Engineer: A lone arginine stands out in an otherwise largely nonpolar site on bacterial flavin prenyltransferase UbiX. The target sequence is: MKPLTKPYIVGITGASGSPYAWRLLQKLNEEKLEVYVVATETGALVFKHEMGFSLDQGIARLGEGSFHIETVTSFFSPIASGSRRFAGMIVCPCSMGTAGRIAAATSDNLLIRAADVCLKEKFPLLLLTRETPLHAIHLENLLKLSKTGATIMPISPSFYHHPQTIEELLDQMMGRIFDHLGLNHNFHTRWEE

The 63-residue minibinder starts as: SSNENFQRFLKILLKLAEKHEKDGGDDDDDDEEFQKFLSELFALYEEAQEDGEPDEFLAELAQ

Predicted structure:
Amino acid sequence: MKPLTKPYIVGITGASGSPYAWRLLQKLNEEKLEVYVVATETGALVFKHEMGFSLDQGIARLGEGSFHIETVTSFFSPIASGSRRFAGMIVCPCSMGTAGRIAAATSDNLLIRAADVCLKEKFPLLLLTRETPLHAIHLENLLKLSKTGATIMPISPSFYHHPQTIEELLDQMMGRIFDHLGLNHNFHTRWEE
Amino acid sequence: SSNENFQRFLKILLKLAEKHEKDGGDDDDDDEEFQKFLSELFALYEEAQEDGEPDEFLAELAQ
């Protein structure tokens, strides 16, 4: 009998960066994890536009993990309750609007409520944010979230990683996510050994 | 802690953003240059974090 692990929550919102979300789902699937997936309407549309397939179609192909697809109106979902324990929540991509809603504790849909539960229960909450455009209000929201216990991981394409391929860029971020969650991995070292 | 260093970083960025807005940055070219500058600072902070030297980076940036 293999050990039971606590489930993860993946939130998908309306910002560019869907390849990061898909790579994350693939990696969690490879680890045979239980995952609740909740996407905003805009997040699902951006995902389909960027990936060329819908989120539902992609998840249907993931056979190793256990995936639960939720909508932002699924009020009775276990992820809305503080009584269930979760290993963590990753919002990928996290729009600055979503960050603002979490920072304001609006709790007005399932995704925001699940993030609220993570902050309240001190489950890991990772926000993979698109950092552009940024103005003072955005930075205030990110600071407030960080002070409250969220981990902010900007995913803007930039030269600070100097990746040679898209896959290298994605896997560097997957490694950082897994490190914060305490999951073992070797995504970035396979070719250098 | 790495969260405390990231918060210090954000506080510095917040002051820069507030100054940019107060200086009347209503020129679209100025705003684009400022956003590129912020992006570069995020990249430099991440590099400093990976090198294990975020304190030195933050001290230089605060000046």

What kind of evidence do we have?

Analyst: Every structure and outcome here comes from prediction, and none from measurement at the bench. The binder's first helix lies along the target helix bearing Leu139 and Leu143, while its second reaches the target's loops and that arginine, Arg176.

Engineer: What does the first step, Leu10Lys/Leu38Met/Glu46Phe, do to the binder?

Analyst: The modelled interaction gets much weaker, with no reliable placement on the target. Binder Leu10 normally rests against target Leu142 and Leu143, and Leu38 grazes target Leu134. Binder Glu46 touches target Tyr160 and forms a salt bridge with Arg176. A charge among leucines or the lost bridge could hurt, but the effects can't be separated.

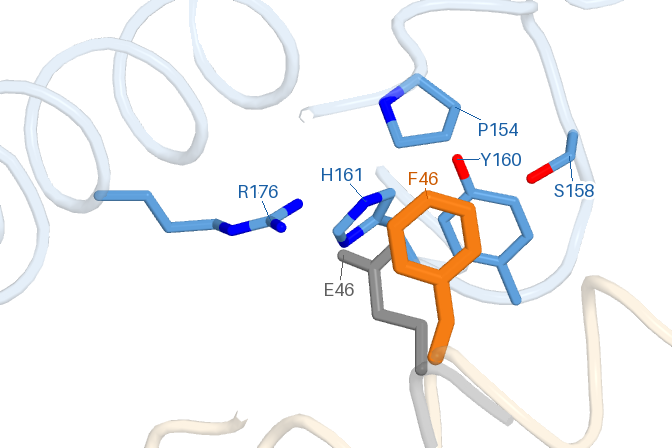
Glu46Phe, laid onto the earlier pose near target Tyr160 and Arg176, with the old side chain gray, the new one orange and target residues blue. Dashes in these pictures mark polar contacts in a single prediction; the text follows the consensus of the predictions, so the two can differ.

Engineer: And Gln7Ile?

Analyst: Predicted affinity falls. Binder Gln7, in the first helix, lies against target Leu143, Ser146 and Lys147, and hydrogen-bonds to Ser146, including its backbone. Isoleucine keeps those neighbors but lacks the amide, so the lost bonds plausibly cost something in this design.

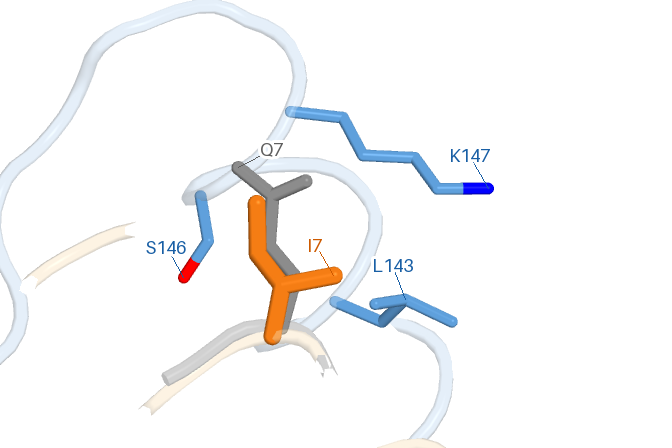
Gln7Ile beside target Leu143, Ser146 and Lys147.

Engineer: What about Leu13Trp/Glu21Gln/Glu50Leu?

Analyst: The predicted effect is strongly negative, and the bound arrangement becomes uncertain. In the starting design, binder Leu13 meets target Leu139, Glu21 skims target His135 and Ala136, and Glu50 has no consistent partner. Tryptophan may be too bulky for a leucine's space, though it isn't tested alone.

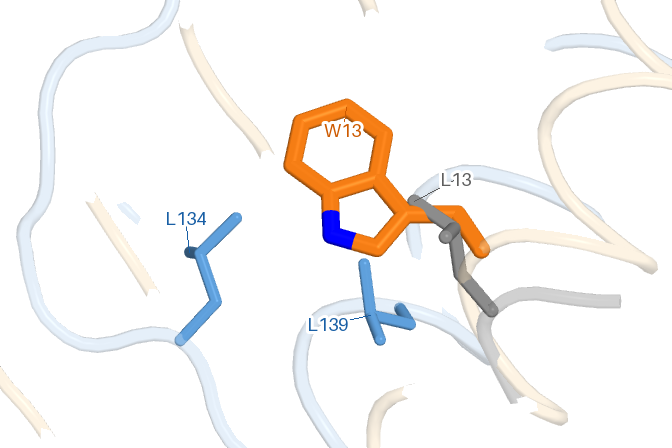
Leu13Trp near target Leu134 and Leu139.

Engineer: How does Glu40Leu/Leu44Ile/Glu46Lys fare?

Analyst: It is predicted to destabilize the complex severely, leaving no trustworthy pose. All three sit in the binder's second helix, where only Glu46 consistently touches the target. Lysine there would face target Arg176 with a like charge, so repulsion is one possible cause.

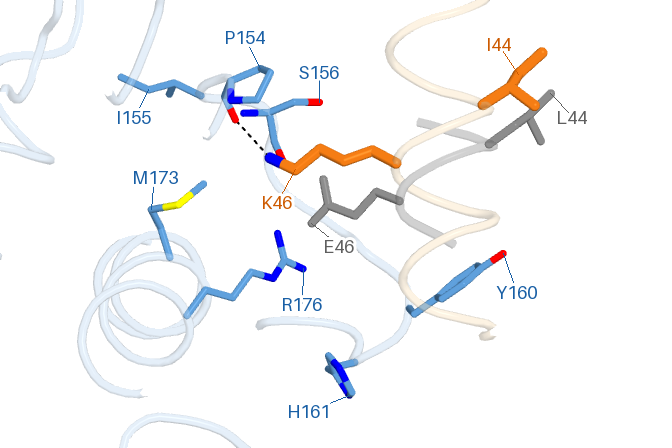
Glu46Lys and Leu44Ile, with target Tyr160, Met173 and Arg176.

Engineer: Next is Leu13Phe/Ala17Val/Leu44Phe.

Analyst: Predicted affinity drops sharply, and the binder has no settled position. Its Leu13 and Ala17 originally touch target Leu139 and Ala136, respectively, while Leu44 stays off the target. All three side chains grow, which could crowd the interface or the binder's own fold, but no single one can be blamed.

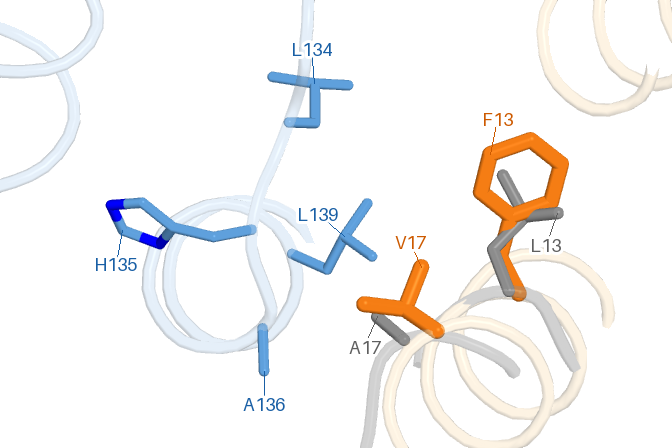
Ala17Val and Leu13Phe near target His135, Ala136 and Leu139.

Engineer: What happens with Leu10His/Leu14Tyr/Phe42Arg?

Analyst: That is predicted to weaken binding greatly, with no dependable docking. Besides Leu10, it replaces binder Leu14, which covers target Ala136 and Glu140, and Phe42, which lies against target Glu131, Leu134 and Pro154. Making these nonpolar side chains more polar probably spoils the packing of both helices.

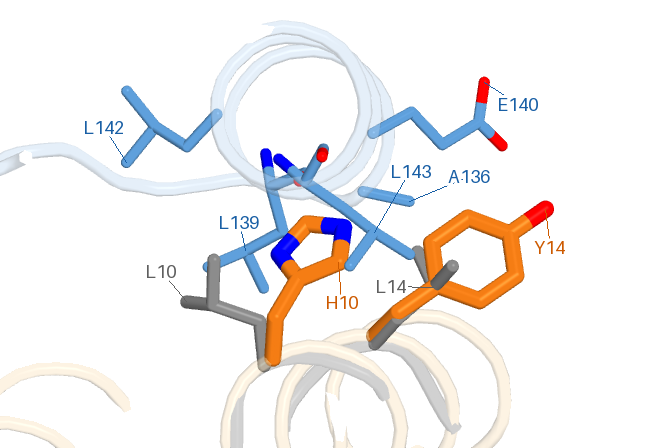
Leu10His and Leu14Tyr, laid onto the earlier pose by target Ala136, Glu140, Leu142 and Leu143.

Engineer: And Leu38Met/Ala43Glu/Leu44Ile?

Analyst: The modelled interaction gets far weaker, and the pose is again unreliable. Binder Leu38 only brushes target Leu134, and Ala43 and Leu44 have no regular partners, so the contacts don't explain this loss.

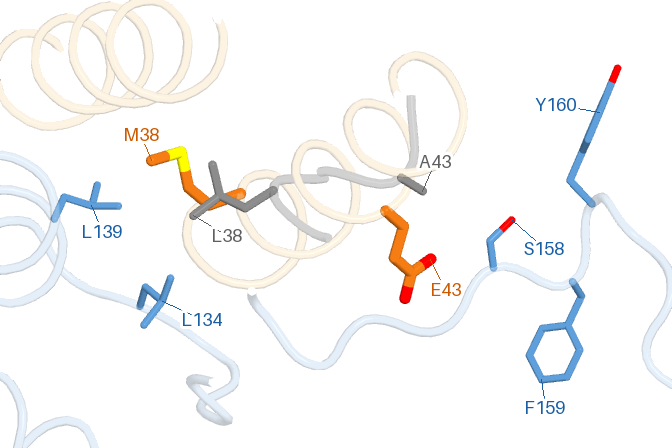
Ala43Glu and Leu38Met, with target Leu134, Ser158 and Tyr160.

Engineer: Where does Leu14Phe/Glu40Gln/Glu50Pro leave us?

Analyst: With a large fall in predicted affinity and no clear binding geometry. Of these binder residues, only Leu14 steadily touches the target, and a rigid ring may fit poorly over Ala136 and Glu140. Proline could also disrupt the second helix, since it lacks the backbone hydrogen that helices use for bonding.

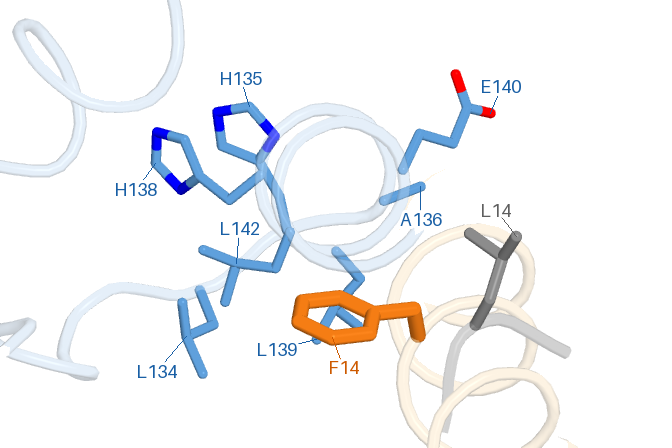
Leu14Phe, laid onto the earlier pose near target Ala136, Leu139 and Glu140.

Engineer: What about Leu38Lys alone?

Analyst: This substitution is predicted to destabilize the complex greatly, and no convincing pose remains. The leucine's light contact with target Leu134 hardly accounts for that. Perhaps it also supports the binder's core, where a charge would be costly.

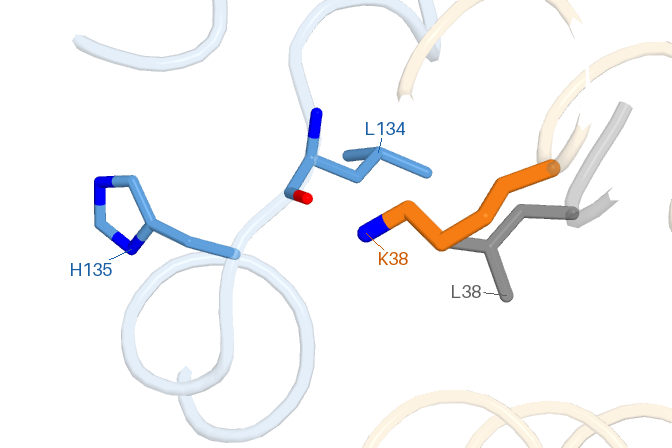
Leu38Lys, laid onto the earlier pose beside target Leu134 and His135.

Engineer: Then comes Leu10Phe/Glu40Leu/Ala43Gln.

Analyst: The predicted effect is heavily negative, with the binder's placement in doubt. Leu10 is the only steady interface residue changed. Phenylalanine keeps it nonpolar, so shape may matter against target Leu142 and Leu143, although the second-helix substitutions could also be responsible.

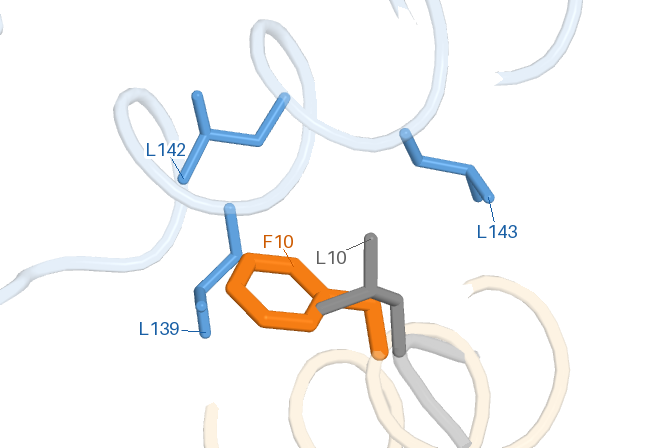
Leu10Phe near target Leu139, Leu142 and Leu143.

Engineer: How about Phe6Leu/Glu21Thr/Leu38Phe?

Analyst: The modelled interaction weakens drastically, and no credible arrangement emerges. Binder Phe6 normally sits on Ile152 in a target strand, while Glu21 and Leu38 make only glancing contacts. Leucine may fit that strand less well, or a ring at position 38 may disturb the fold.

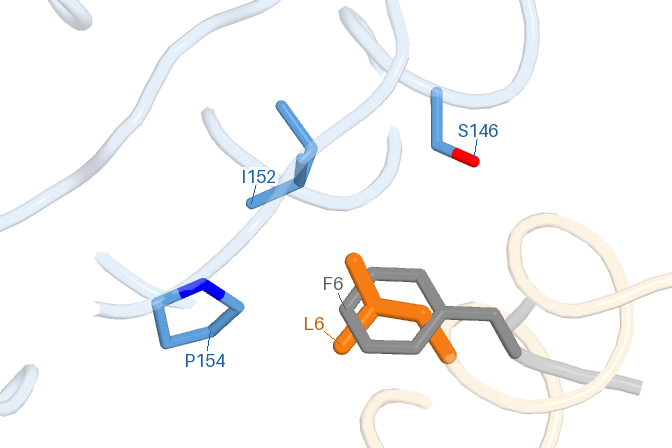
Phe6Leu by target Ser146, Ile152 and Pro154.

Engineer: And Phe42Leu/Ala43Gly/Leu44Phe?

Analyst: These are predicted to weaken binding. Binder Leu42 keeps target Pro154 but loses Glu131 and Leu134, which the phenylalanine reaches. Gly43 just grazes target Ser156 and Ser158, and Phe44 finds no steady partner. Reduced coverage of the loops is a likely cause, though glycine can also loosen a helix.

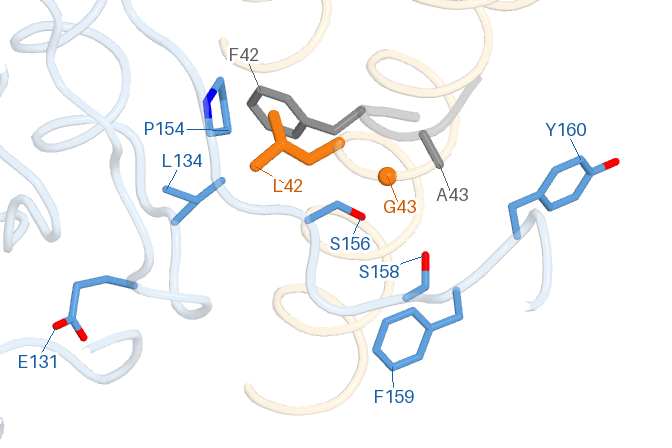
Phe42Leu and Ala43Gly, with target Glu131, Leu134, Pro154, Ser156 and Ser158.

Engineer: What does Leu14Gln do?

Analyst: Predicted affinity falls steeply, and the pose can't be trusted. This isolates binder position 14, over target Ala136 and Glu140. Glutamine is similar in size to leucine but polar, suggesting that the spot needs a hydrophobic side chain. With the ring-bearing variants also faring poorly, an aliphatic one looks safest.

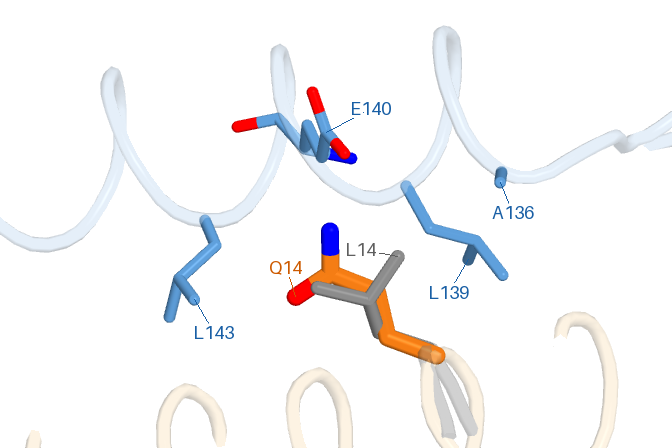
Leu14Gln, laid onto the earlier pose near target Ala136, Leu139, Glu140 and Leu143.

Engineer: What about Ala17Val by itself?

Analyst: The modelled interaction gets stronger, and this becomes the running best. Alanine touches only target Ala136, whereas valine also reaches His135 and Leu139, apparently filling spare room. Elsewhere, binder Glu47 gains contact with target Tyr160. The earlier loss with Leu13Phe/Ala17Val/Leu44Phe therefore probably comes from the phenylalanines, or from crowding in that combination.

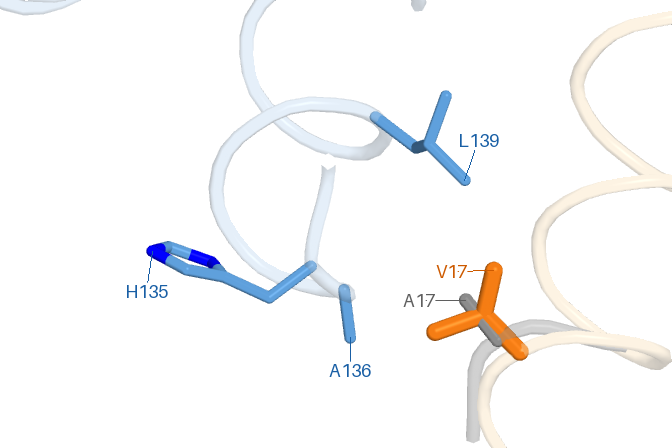
Ala17Val against target His135, Ala136 and Leu139.

Engineer: On that background, what does Phe6Met/Leu41Gln/Glu46Val do?

Analyst: It is predicted to stabilize the complex, so all three substitutions join Val17 in the running best. Binder Met6 lies on target Ile152 and Pro154, as Phe6 does in the Val17 design. Position 41 stays off the target, and Val46 gives up the salt bridge, only brushing Arg176. Flexible methionine might fit the strand better, but the contacts don't explain the gain, and no substitution is isolated. A salt bridge from position 46 is evidently dispensable here.

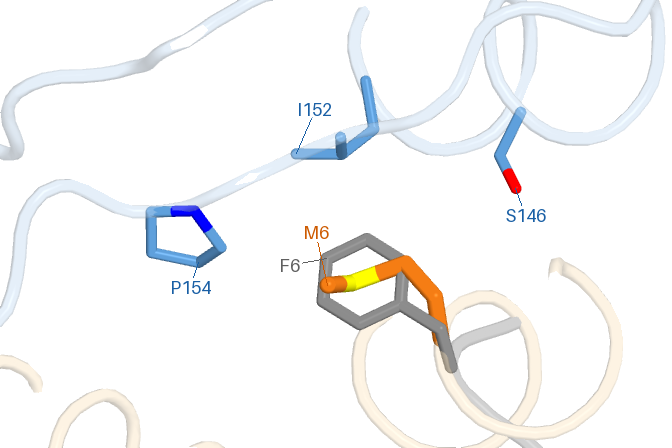
Phe6Met beside target Ser146, Ile152 and Pro154.

Engineer: And Gln7Ile in this design?

Analyst: Predicted affinity is essentially unchanged, so the running best keeps Gln7. Isoleucine again retains contact with target Leu143, Ser146 and Lys147 and loses the hydrogen bonds, while binder Glu50 now gains packing contact with target Arg176. Since the same substitution hurts the starting design, the value of those bonds seems to depend on the rest of the interface.

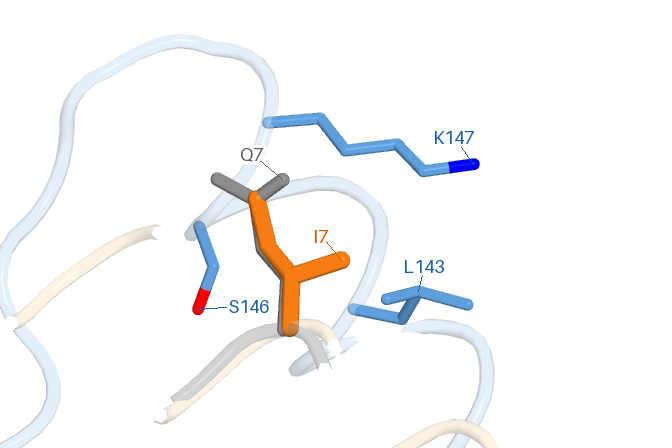
Gln7Ile with target Leu143, Ser146 and Lys147.

Engineer: Which design is best overall?

Analyst: The one carrying Phe6Met/Ala17Val/Leu41Gln/Glu46Val. Its predicted binding is far stronger than the starting design's, and its interface is modelled with confidence. Its sequence is: SSNENMQRFLKILLKLVEKHEKDGGDDDDDDEEFQKFLSEQFALYVEAQEDGEPDEFLAELAQ

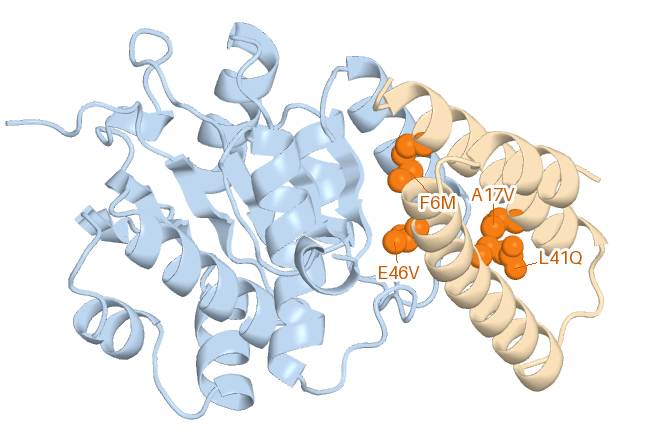
The final complex, with the target pale blue, the binder pale orange and the side chains that differ from the start as orange spheres.

Engineer: So what does this target want from a binder?

Analyst: The predictions favor a closely fitted nonpolar stripe on the binder's first helix. That means Leu10 against target Leu142 and Leu143, Leu14 over Ala136, Leu139 and Glu140, and a small branched Val17 by His135, Ala136 and Leu139. Methionine at binder position 6 suits target Ile152 and Pro154. On the second helix, they favor keeping the Phe42 ring against target Leu134 and Pro154, and leucine at position 38.

Polar contacts border that stripe. Binder Asn3 and Gln35 hydrogen-bond to the backbone of target Ala150 and Leu134, respectively, and Gln7 bonds to Ser146, though it is replaceable in the final design. Target Arg176 ends up paired with binder Glu50, leaving position 46 free to be valine.

The clearest things to avoid are glutamine at binder position 14 and lysine at 38, each a large predicted loss alone. Rings at 10, 13 or 14, a charge at 10 or 42, and lysine facing Arg176 also look unfavorable, but that evidence comes only from combined substitutions.